Reshaping a two-helix minibinder against an ArnR1-like protein

A phenylalanine projects from one helix of the target and meets both helices of the starting binder, within a hydrophobic strip edged by charged residues. The target is an ArnR1-like winged helix-turn-helix domain-containing protein from a Nitrososphaerota archaeon, and the binder was a 77-residue minibinder. All structures and outcomes here were computed, with effects on binding inferred from modelled complexes and never measured.

Target sequence: MIRRSKLEVFMDIMKVVAEEREMRRTRIMYKANLAWKVLNEALDSMEKRGMLQSEETPSGVFVKLTPTGKEILDRFCEVESVFVERTDAAIQLMYPTTKMNALR

Starting binder: MDLEELVKFGKNLAKELRDKLIEEARERVREAREKGEDPEDVRDWTDKIYRGDYRLFMSWFFEALVDVVQEEKKKKQ

Predicted complex (target, then binder):
Amino acid sequence: MIRRSKLEVFMDIMKVVAEEREMRRTRIMYKANLAWKVLNEALDSMEKRGMLQSEETPSGVFVKLTPTGKEILDRFCEVESVFVERTDAAIQLMYPTTKMNALR
Amino acid sequence: MDLEELVKFGKNLAKELRDKLIEEARERVREAREKGEDPEDVRDWTDKIYRGDYRLFMSWFFEALVDVVQEEKKKKQ
Repeated sequence: MIRRSKLEVFMDIMKVVAEEREMRRTRIMYKANLAWKVLNEALDSMEKRGMLQSEETPSGVFVKLTPTGKEILDRFCEVESVFVERTDAAIQLMYPTTKMNALR
Repeated sequence: MDLEELVKFGKNLAKELRDKLIEEARERVREAREKGEDPEDVRDWTDKIYRGDYRLFMSWFFEALVDVVQEEKKKKQ
């Protein structure tokens, strides 16, 4: 029922790839928790759109963000962070017993 | 619309949506307490609205962002 949308898959992949300068497809699969077919379809789509670059080597296929992909990721995260800032406050209103504050 | 205008517009819309969701959550918690009910029903709000409305808005923003960034890259090359 609650599977990741195409956008969520793309963003998870981009966030994972951004952690390192370049990353093997199999490592991306592990970190993003995706089936191999779903991963490769998403990578192909994002590469076709200029967000990622792939290089084939004897040791495997490596993926990196393009400058365009990096810009898209950074700007998306700016807007995404707006929700995180105030969502924590709303959660505190729902749980006044300080489960969120127990770590003080 | 250039990239900076899009990002500013996106942030403003995100703030409006976020504030409406928080306000709705506050009202639901208040209503549950007045009826002597468990405010756990507000958790369903988080799952439905945060996942549904958030996904719709962010999907639109992502596609707009891709278009604008790609267009700006073409002009600079």

That phenylalanine is the target's Phe83. The binder's first helix ran along the target's Arg75, Glu78, Val82 and Phe83, while its second covered Ile72, Phe76 and Val79 and reached across to Leu7 and Glu8. Each round made one or more swaps in the running best, initially the starting binder, and was compared with it.

Round 1 made the swap R55N in the second helix, where the binder's Arg55 formed a salt bridge with the target's Glu8. The variant scored above the start and became the running best. Asn55 only grazed the target's Ser5, Leu7 and Glu8, but the binder's Arg51 took over the salt bridge and hydrogen-bonded to the backbone of the target's Arg3. The shorter side chain may have made room for a better-placed arginine.

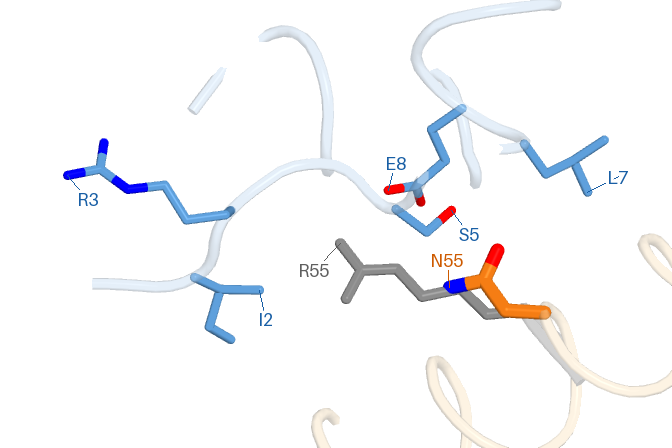
R55N near the target's Arg3, Ser5 and Glu8, with the old side chain gray, the new one orange and target residues blue. Each close-up shows one of several predicted models, with close polar atoms joined by dashes; the text goes by what most predictions agree on, which may be fewer bonds.

Round 2 combined L3Y, V69R and Q70D. The binder's Leu3 lay against the target's Glu71 and Arg75, Val69 touched Thr68, Glu71 and Ile72, and Gln70 hydrogen-bonded to the backbone of the target's Arg49. The variant scored level with the running best and was set aside. Tyr3 kept the leucine's partners, and Arg69 supplied the backbone bond that Asp70 no longer made, suggesting an even trade.

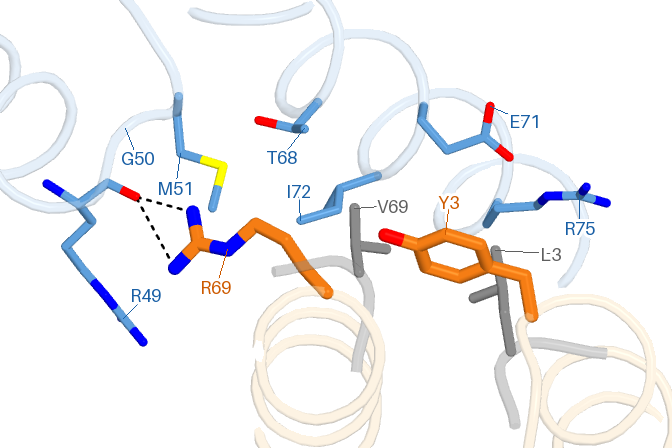
V69R and L3Y beside the target's Arg49, Ile72, Glu71 and Arg75.

R18K, R43V and F62I made up round 3. The binder's Arg18 touched the target's Val82 and Phe83 and bonded to the Val82 backbone, while Arg43 had no stable partner. Phe62 sat in a pocket formed by the target's Leu7, Phe10, Met11, Met51, Ile72 and Phe76. These swaps were expected to reduce affinity sharply. Ile62 reached only Leu7, Phe10 and Phe76, Lys18 lost the backbone bond, and Val43 met the target's Met94. An underfilled pocket and the missing bond could both have contributed.

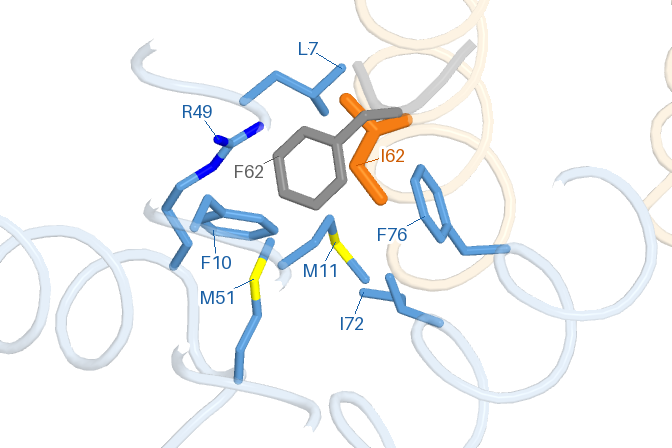
F62I among the target's Leu7, Phe10, Met11, Met51, Ile72 and Phe76.

Round 4 tested V66I alone, at a second-helix valine touching the target's Arg49 and Ile72. Predicted affinity was essentially unchanged, so the valine stayed. Isoleucine also reached the target's Met51, but the extra methyl group apparently added little at the pocket's rim.

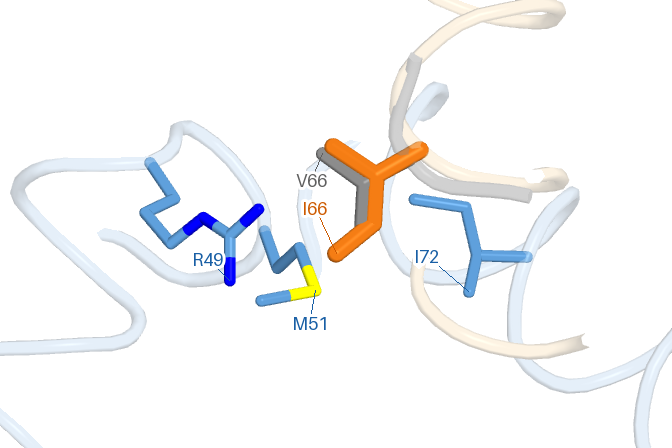
V66I next to the target's Arg49, Met51 and Ile72.

Round 5 brought A14S, A25L, M58I and F61L. In the first helix, Ala14 touched the target's Val82 and Phe83, and Ala25 brushed Met94. In the second, Met58 and Phe61 both covered the target's Phe76 and Val79, with Met58 also reaching Glu80. The variant scored far below the running best, and no reliable binding arrangement emerged. A polar serine and reshaped side chains over the hydrophobic strip may have spoiled the fit, though no single swap can be blamed.

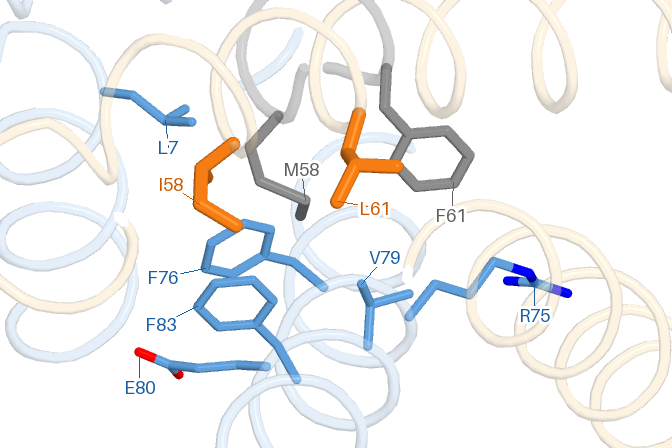
M58I and F61L with the target's Phe76, Val79, Glu80 and Phe83.

In round 6 the swaps were G10L, E23V and R51L. The binder's Gly10 skimmed the target's Val79, Glu23 made no lasting contact, and Arg51 engaged the target's Ile2, Arg3 and Glu8. A large reduction in affinity was expected. Leu51 lost those contacts, while Leu10 and Val23 gained nothing. The binder's Leu65 also left the target's Ile72, so the cause may have extended beyond the missing arginine.

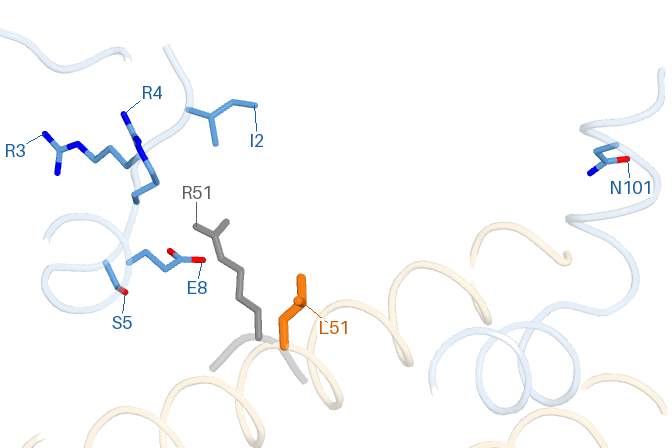
R51L near the target's Ile2, Arg3 and Glu8.

Round 7 introduced M58F, Q70K and E72K along the second helix. Met58 rested on the target's Phe76, Val79 and Glu80, Gln70 bonded to the Arg49 backbone, and the binder's Glu72 had no regular partner. The set was expected to enhance affinity, and all three swaps were carried forward. Phe58 added the target's Phe83, Lys70 preserved the backbone bond, and Lys72 formed a salt bridge with the target's Glu71. Fuller aromatic packing and complementary charge both plausibly helped.

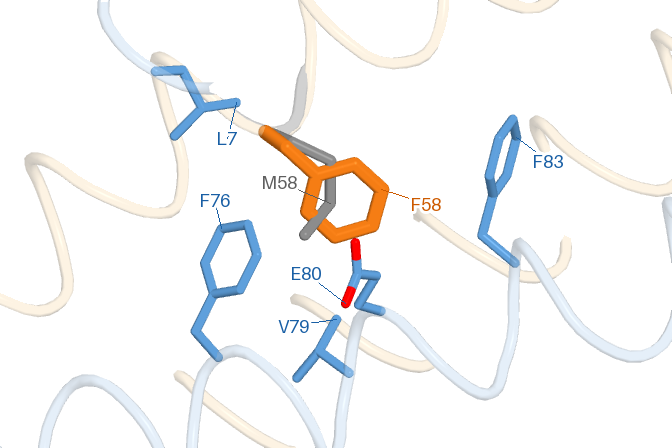
M58F beside the target's Phe76, Val79, Glu80 and Phe83.

Round 8 applied Y50W, F58M and E63Q. The binder's Tyr50 touched the target's Phe83 and Thr87, Phe58 spanned Phe76 to Phe83, and Glu63 paired with the target's Arg49. This design scored below the running best. Trp50 lost Thr87, Met58 lost Phe83, and neutral Gln63 gave up the salt bridge. The result fitted a preference for phenylalanine at 58 without isolating it.

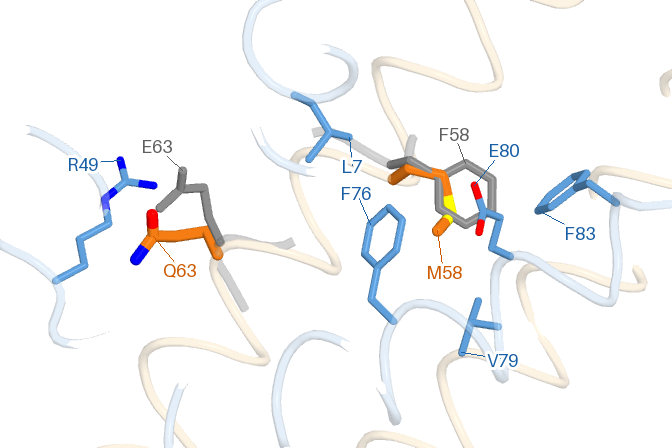
F58M and E63Q with the target's Arg49, Phe76 and Phe83.

R26Q, R43K, F57W and L65K followed in round 9. The binder's Arg26 now lay against the target's Met94, and Arg43 against Tyr95, Lys99 and Met100. Phe57 grazed the target's Val79, and Leu65 covered Arg75 and Phe76. The variant scored far below the running best and could not be placed confidently on the target. One likely difficulty was Lys65, which put a positive charge beside both a hydrophobic ring and an arginine.

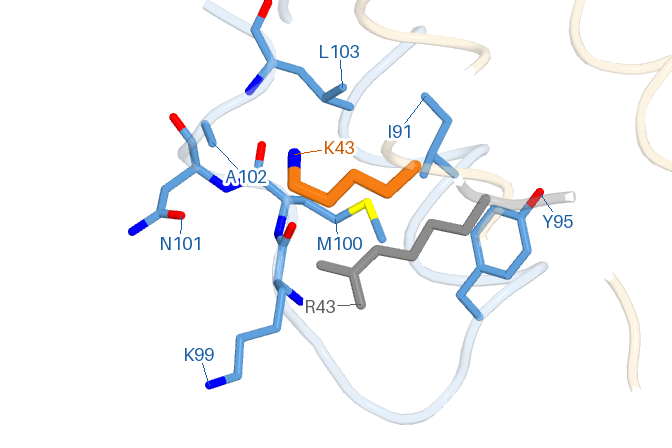
R43K near the target's Tyr95, Lys99 and Met100, with the variant laid onto the earlier design's pose.

Round 10 joined R33N, Y50T and R51M. The binder's Arg33 just reached the target's Met94, Tyr50 touched Phe83 and Thr87, and Arg51 bonded to Arg3 and Glu8. No clear change in affinity was expected, and the running best stood. Asn33 made no steady contact, Thr50 and Met51 kept only faint ones, and the binder's Asn55 lost a hydrogen bond to Glu8. The contacts did not explain why these losses were tolerated, but Arg51 appeared replaceable in this setting.

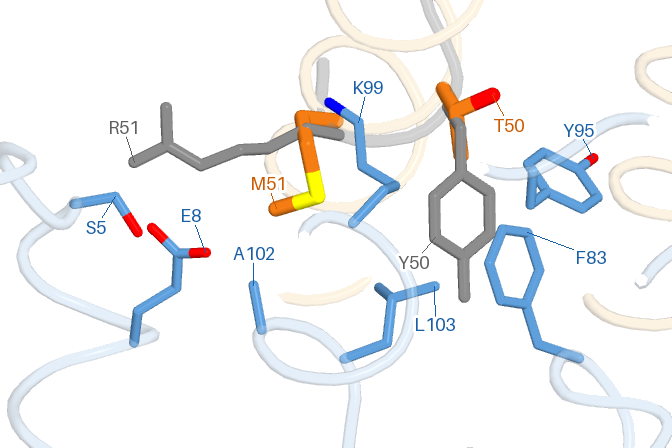
Y50T and R51M near the target's Phe83, Ser5 and Glu8.

Round 11 changed only D44Q, at a second-helix aspartate with no consistent target contact. It scored about even with the running best and was not kept. Gln44 was equally detached, which probably explains why removing the charge mattered so little.

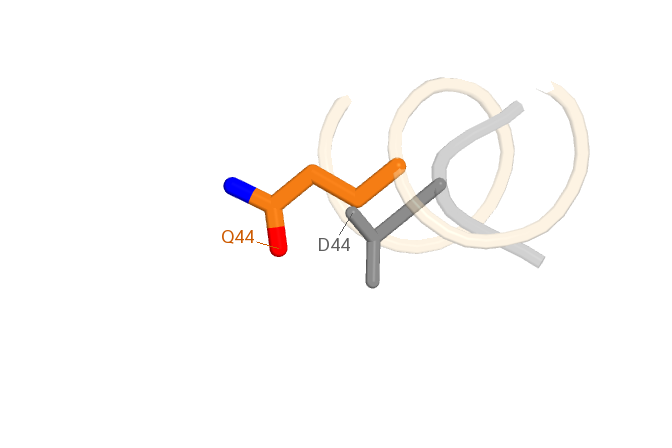
D44Q, with no target residue close enough to be drawn.

The lone swap of round 12 was S59T, at a binder serine that brushed the target's Leu7. Modelled affinity held steady, and serine remained. Threonine made the same marginal contact, its added methyl group seemingly finding nothing to fill.

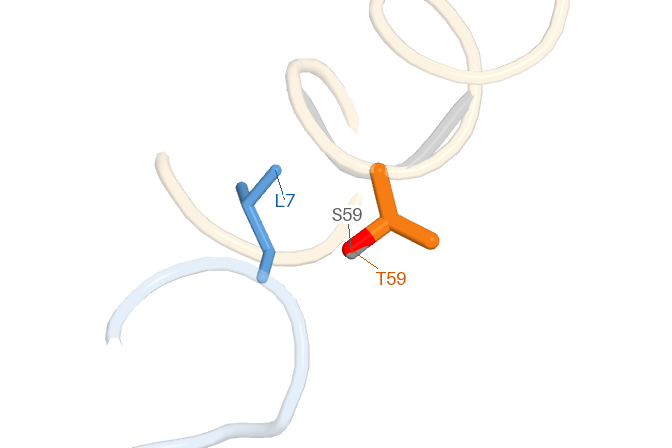
S59T beside the target's Leu7.

Round 13 grouped R51D, F57V and L65W. The binder's Arg51 bonded to the target's Arg3 and Glu8, Phe57 lay at the edge of Val79, and Leu65 sat on Arg75 and Phe76. The changes were expected to reduce affinity greatly, and the modelled complex was unreliable. Asp51 may have repelled Glu8, and Trp65 may have been too bulky. As in round 9, positions 57 and 65 changed together, so their effects could not be separated.

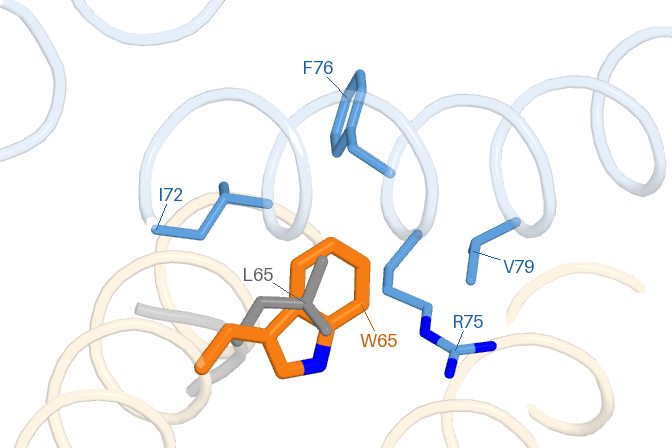
L65W with the target's Ile72, Arg75, Phe76 and Val79.

Round 14 tried R43W, R51N and F62W. The binder's Arg43 touched the target's Tyr95, Lys99 and Met100, Arg51 held Arg3 and Glu8, and Phe62 occupied the hydrophobic pocket. The result scored below the running best. Trp43 met the target's Gln92, Leu93 and Pro96 instead, Asn51 lost contact, and Trp62 exchanged Phe10 for Met14. The larger ring could enter the pocket but may have fitted less well, and the binder's Thr46 also lost a hydrogen bond to Tyr95.

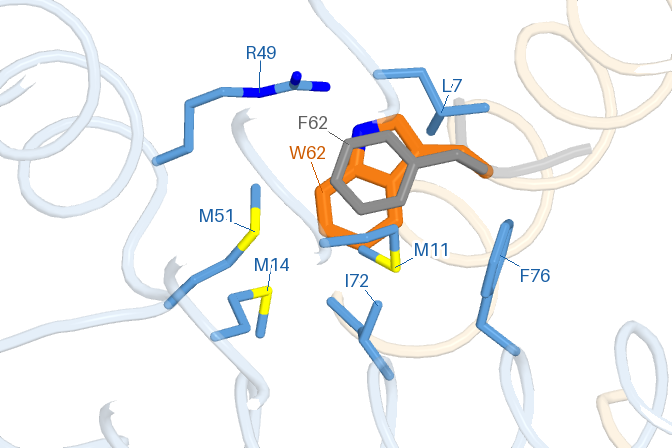
F62W among the target's Leu7, Met11, Met14, Met51, Ile72 and Phe76.

A14L, V42R, F61Y and F62Y came in round 15. The binder's Ala14 touched the target's Val82, Val42 grazed Tyr95, Phe61 covered Phe76 and Val79, and Phe62 filled the pocket. Together the swaps were expected to reduce affinity. Leu14 added Val79 and Phe83, and the backbone of Arg42 bonded to Tyr95, but Tyr61 lost Phe76 and Tyr62 lost Phe10 and Met51. Placing hydroxyl groups in hydrophobic surroundings may have outweighed the gains.

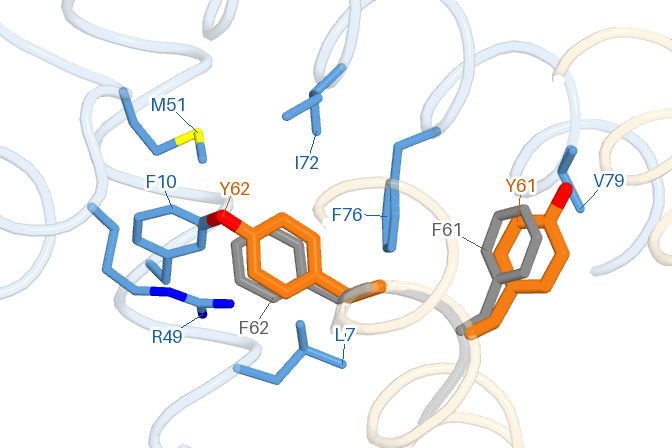
F62Y and F61Y near the target's Leu7, Phe10, Met51, Phe76 and Val79.

Round 16 comprised R26E, V42T, R43K and D44Q. The binder's Arg26 touched the target's Met94, Val42 skimmed Tyr95, Arg43 met Tyr95, Lys99 and Met100, and Asp44 had no partner. The variant scored above the running best and replaced it. Thr42 hydrogen-bonded to Tyr95, Lys43 lay against Tyr95 and Thr98, and Glu26 kept Met94. A better fit to this target loop was the likely reason, since Gln44 still touched nothing and had been neutral alone. The presence of R43K here also suggested that it had not caused the drop in round 9.

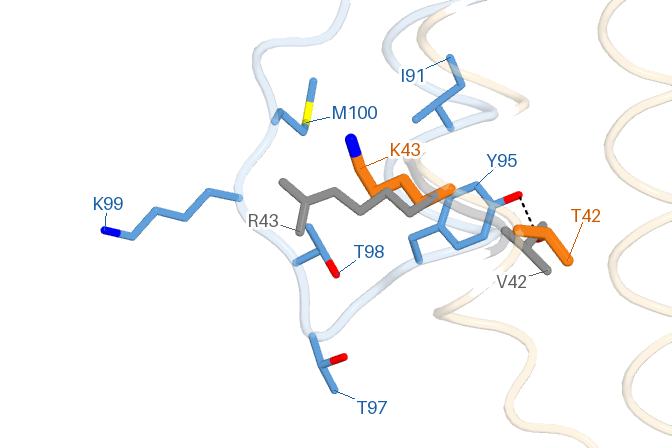
R43K and V42T beside the target's Tyr95, Thr97 and Thr98.

Round 17 made L17I, V29W and N55S. The binder's Leu17 touched the target's Phe83, Val29 lay on Met94 and Tyr95, and Asn55 hydrogen-bonded to Ser5 and Glu8. The design scored far below the running best. Ile17 and Ser55 lost contact, Trp29 kept only Met94, and the bond from Thr42 to Tyr95 disappeared. The tryptophan may have displaced the loop, while serine was probably too short to replace asparagine.

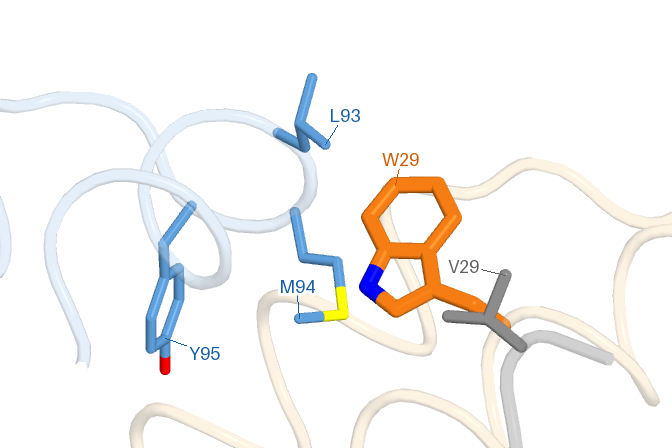
V29W next to the target's Leu93, Met94 and Tyr95.

The best design overall came from round 16 and carried R26E, V42T, R43K, D44Q, R55N, M58F, Q70K and E72K. It scored far above the start, with a confidently predicted interface.

Final binder: MDLEELVKFGKNLAKELRDKLIEEAEERVREAREKGEDPEDTKQWTDKIYRGDYNLFFSWFFEALVDVVKEKKKKKQ

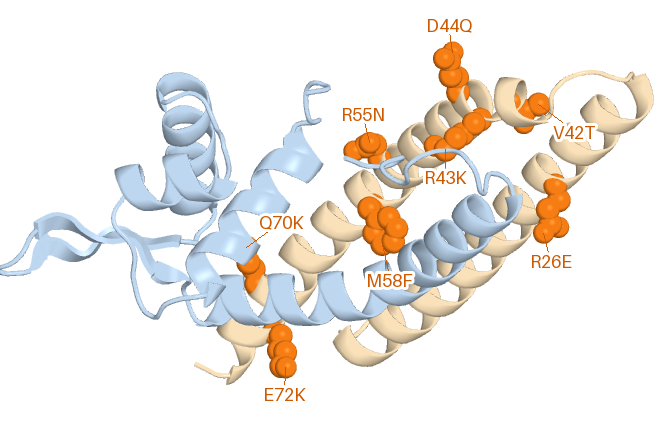
The whole final complex, with the target pale blue, the binder pale orange and side chains that differ from the start as orange spheres.

For this target, the predictions favor a hydrophobic center on the binder's second helix: Phe62 in the pocket between the target's Leu7 and Phe76, Phe58 and Phe61 over Phe76 and Val79, and Leu65 alongside. On the first helix, they favor keeping Leu17 and Arg18 against the target's Phe83. Around that center they favor matched polar partners, with the binder's Asn55 at the target's Ser5 and Glu8, Glu63 at Arg49, Lys72 at Glu71 and Thr42 at Tyr95. Arginine suited position 51, although methionine was tolerated, and small changes at 44, 59 and 66 made little difference. The predictions argue against resizing Phe62, adding hydroxyl groups at 61 and 62, putting charge or bulk at 65, and crowding Tyr95 with tryptophan. Most of these preferences rest on grouped swaps, and only R55N produced a predicted gain on its own.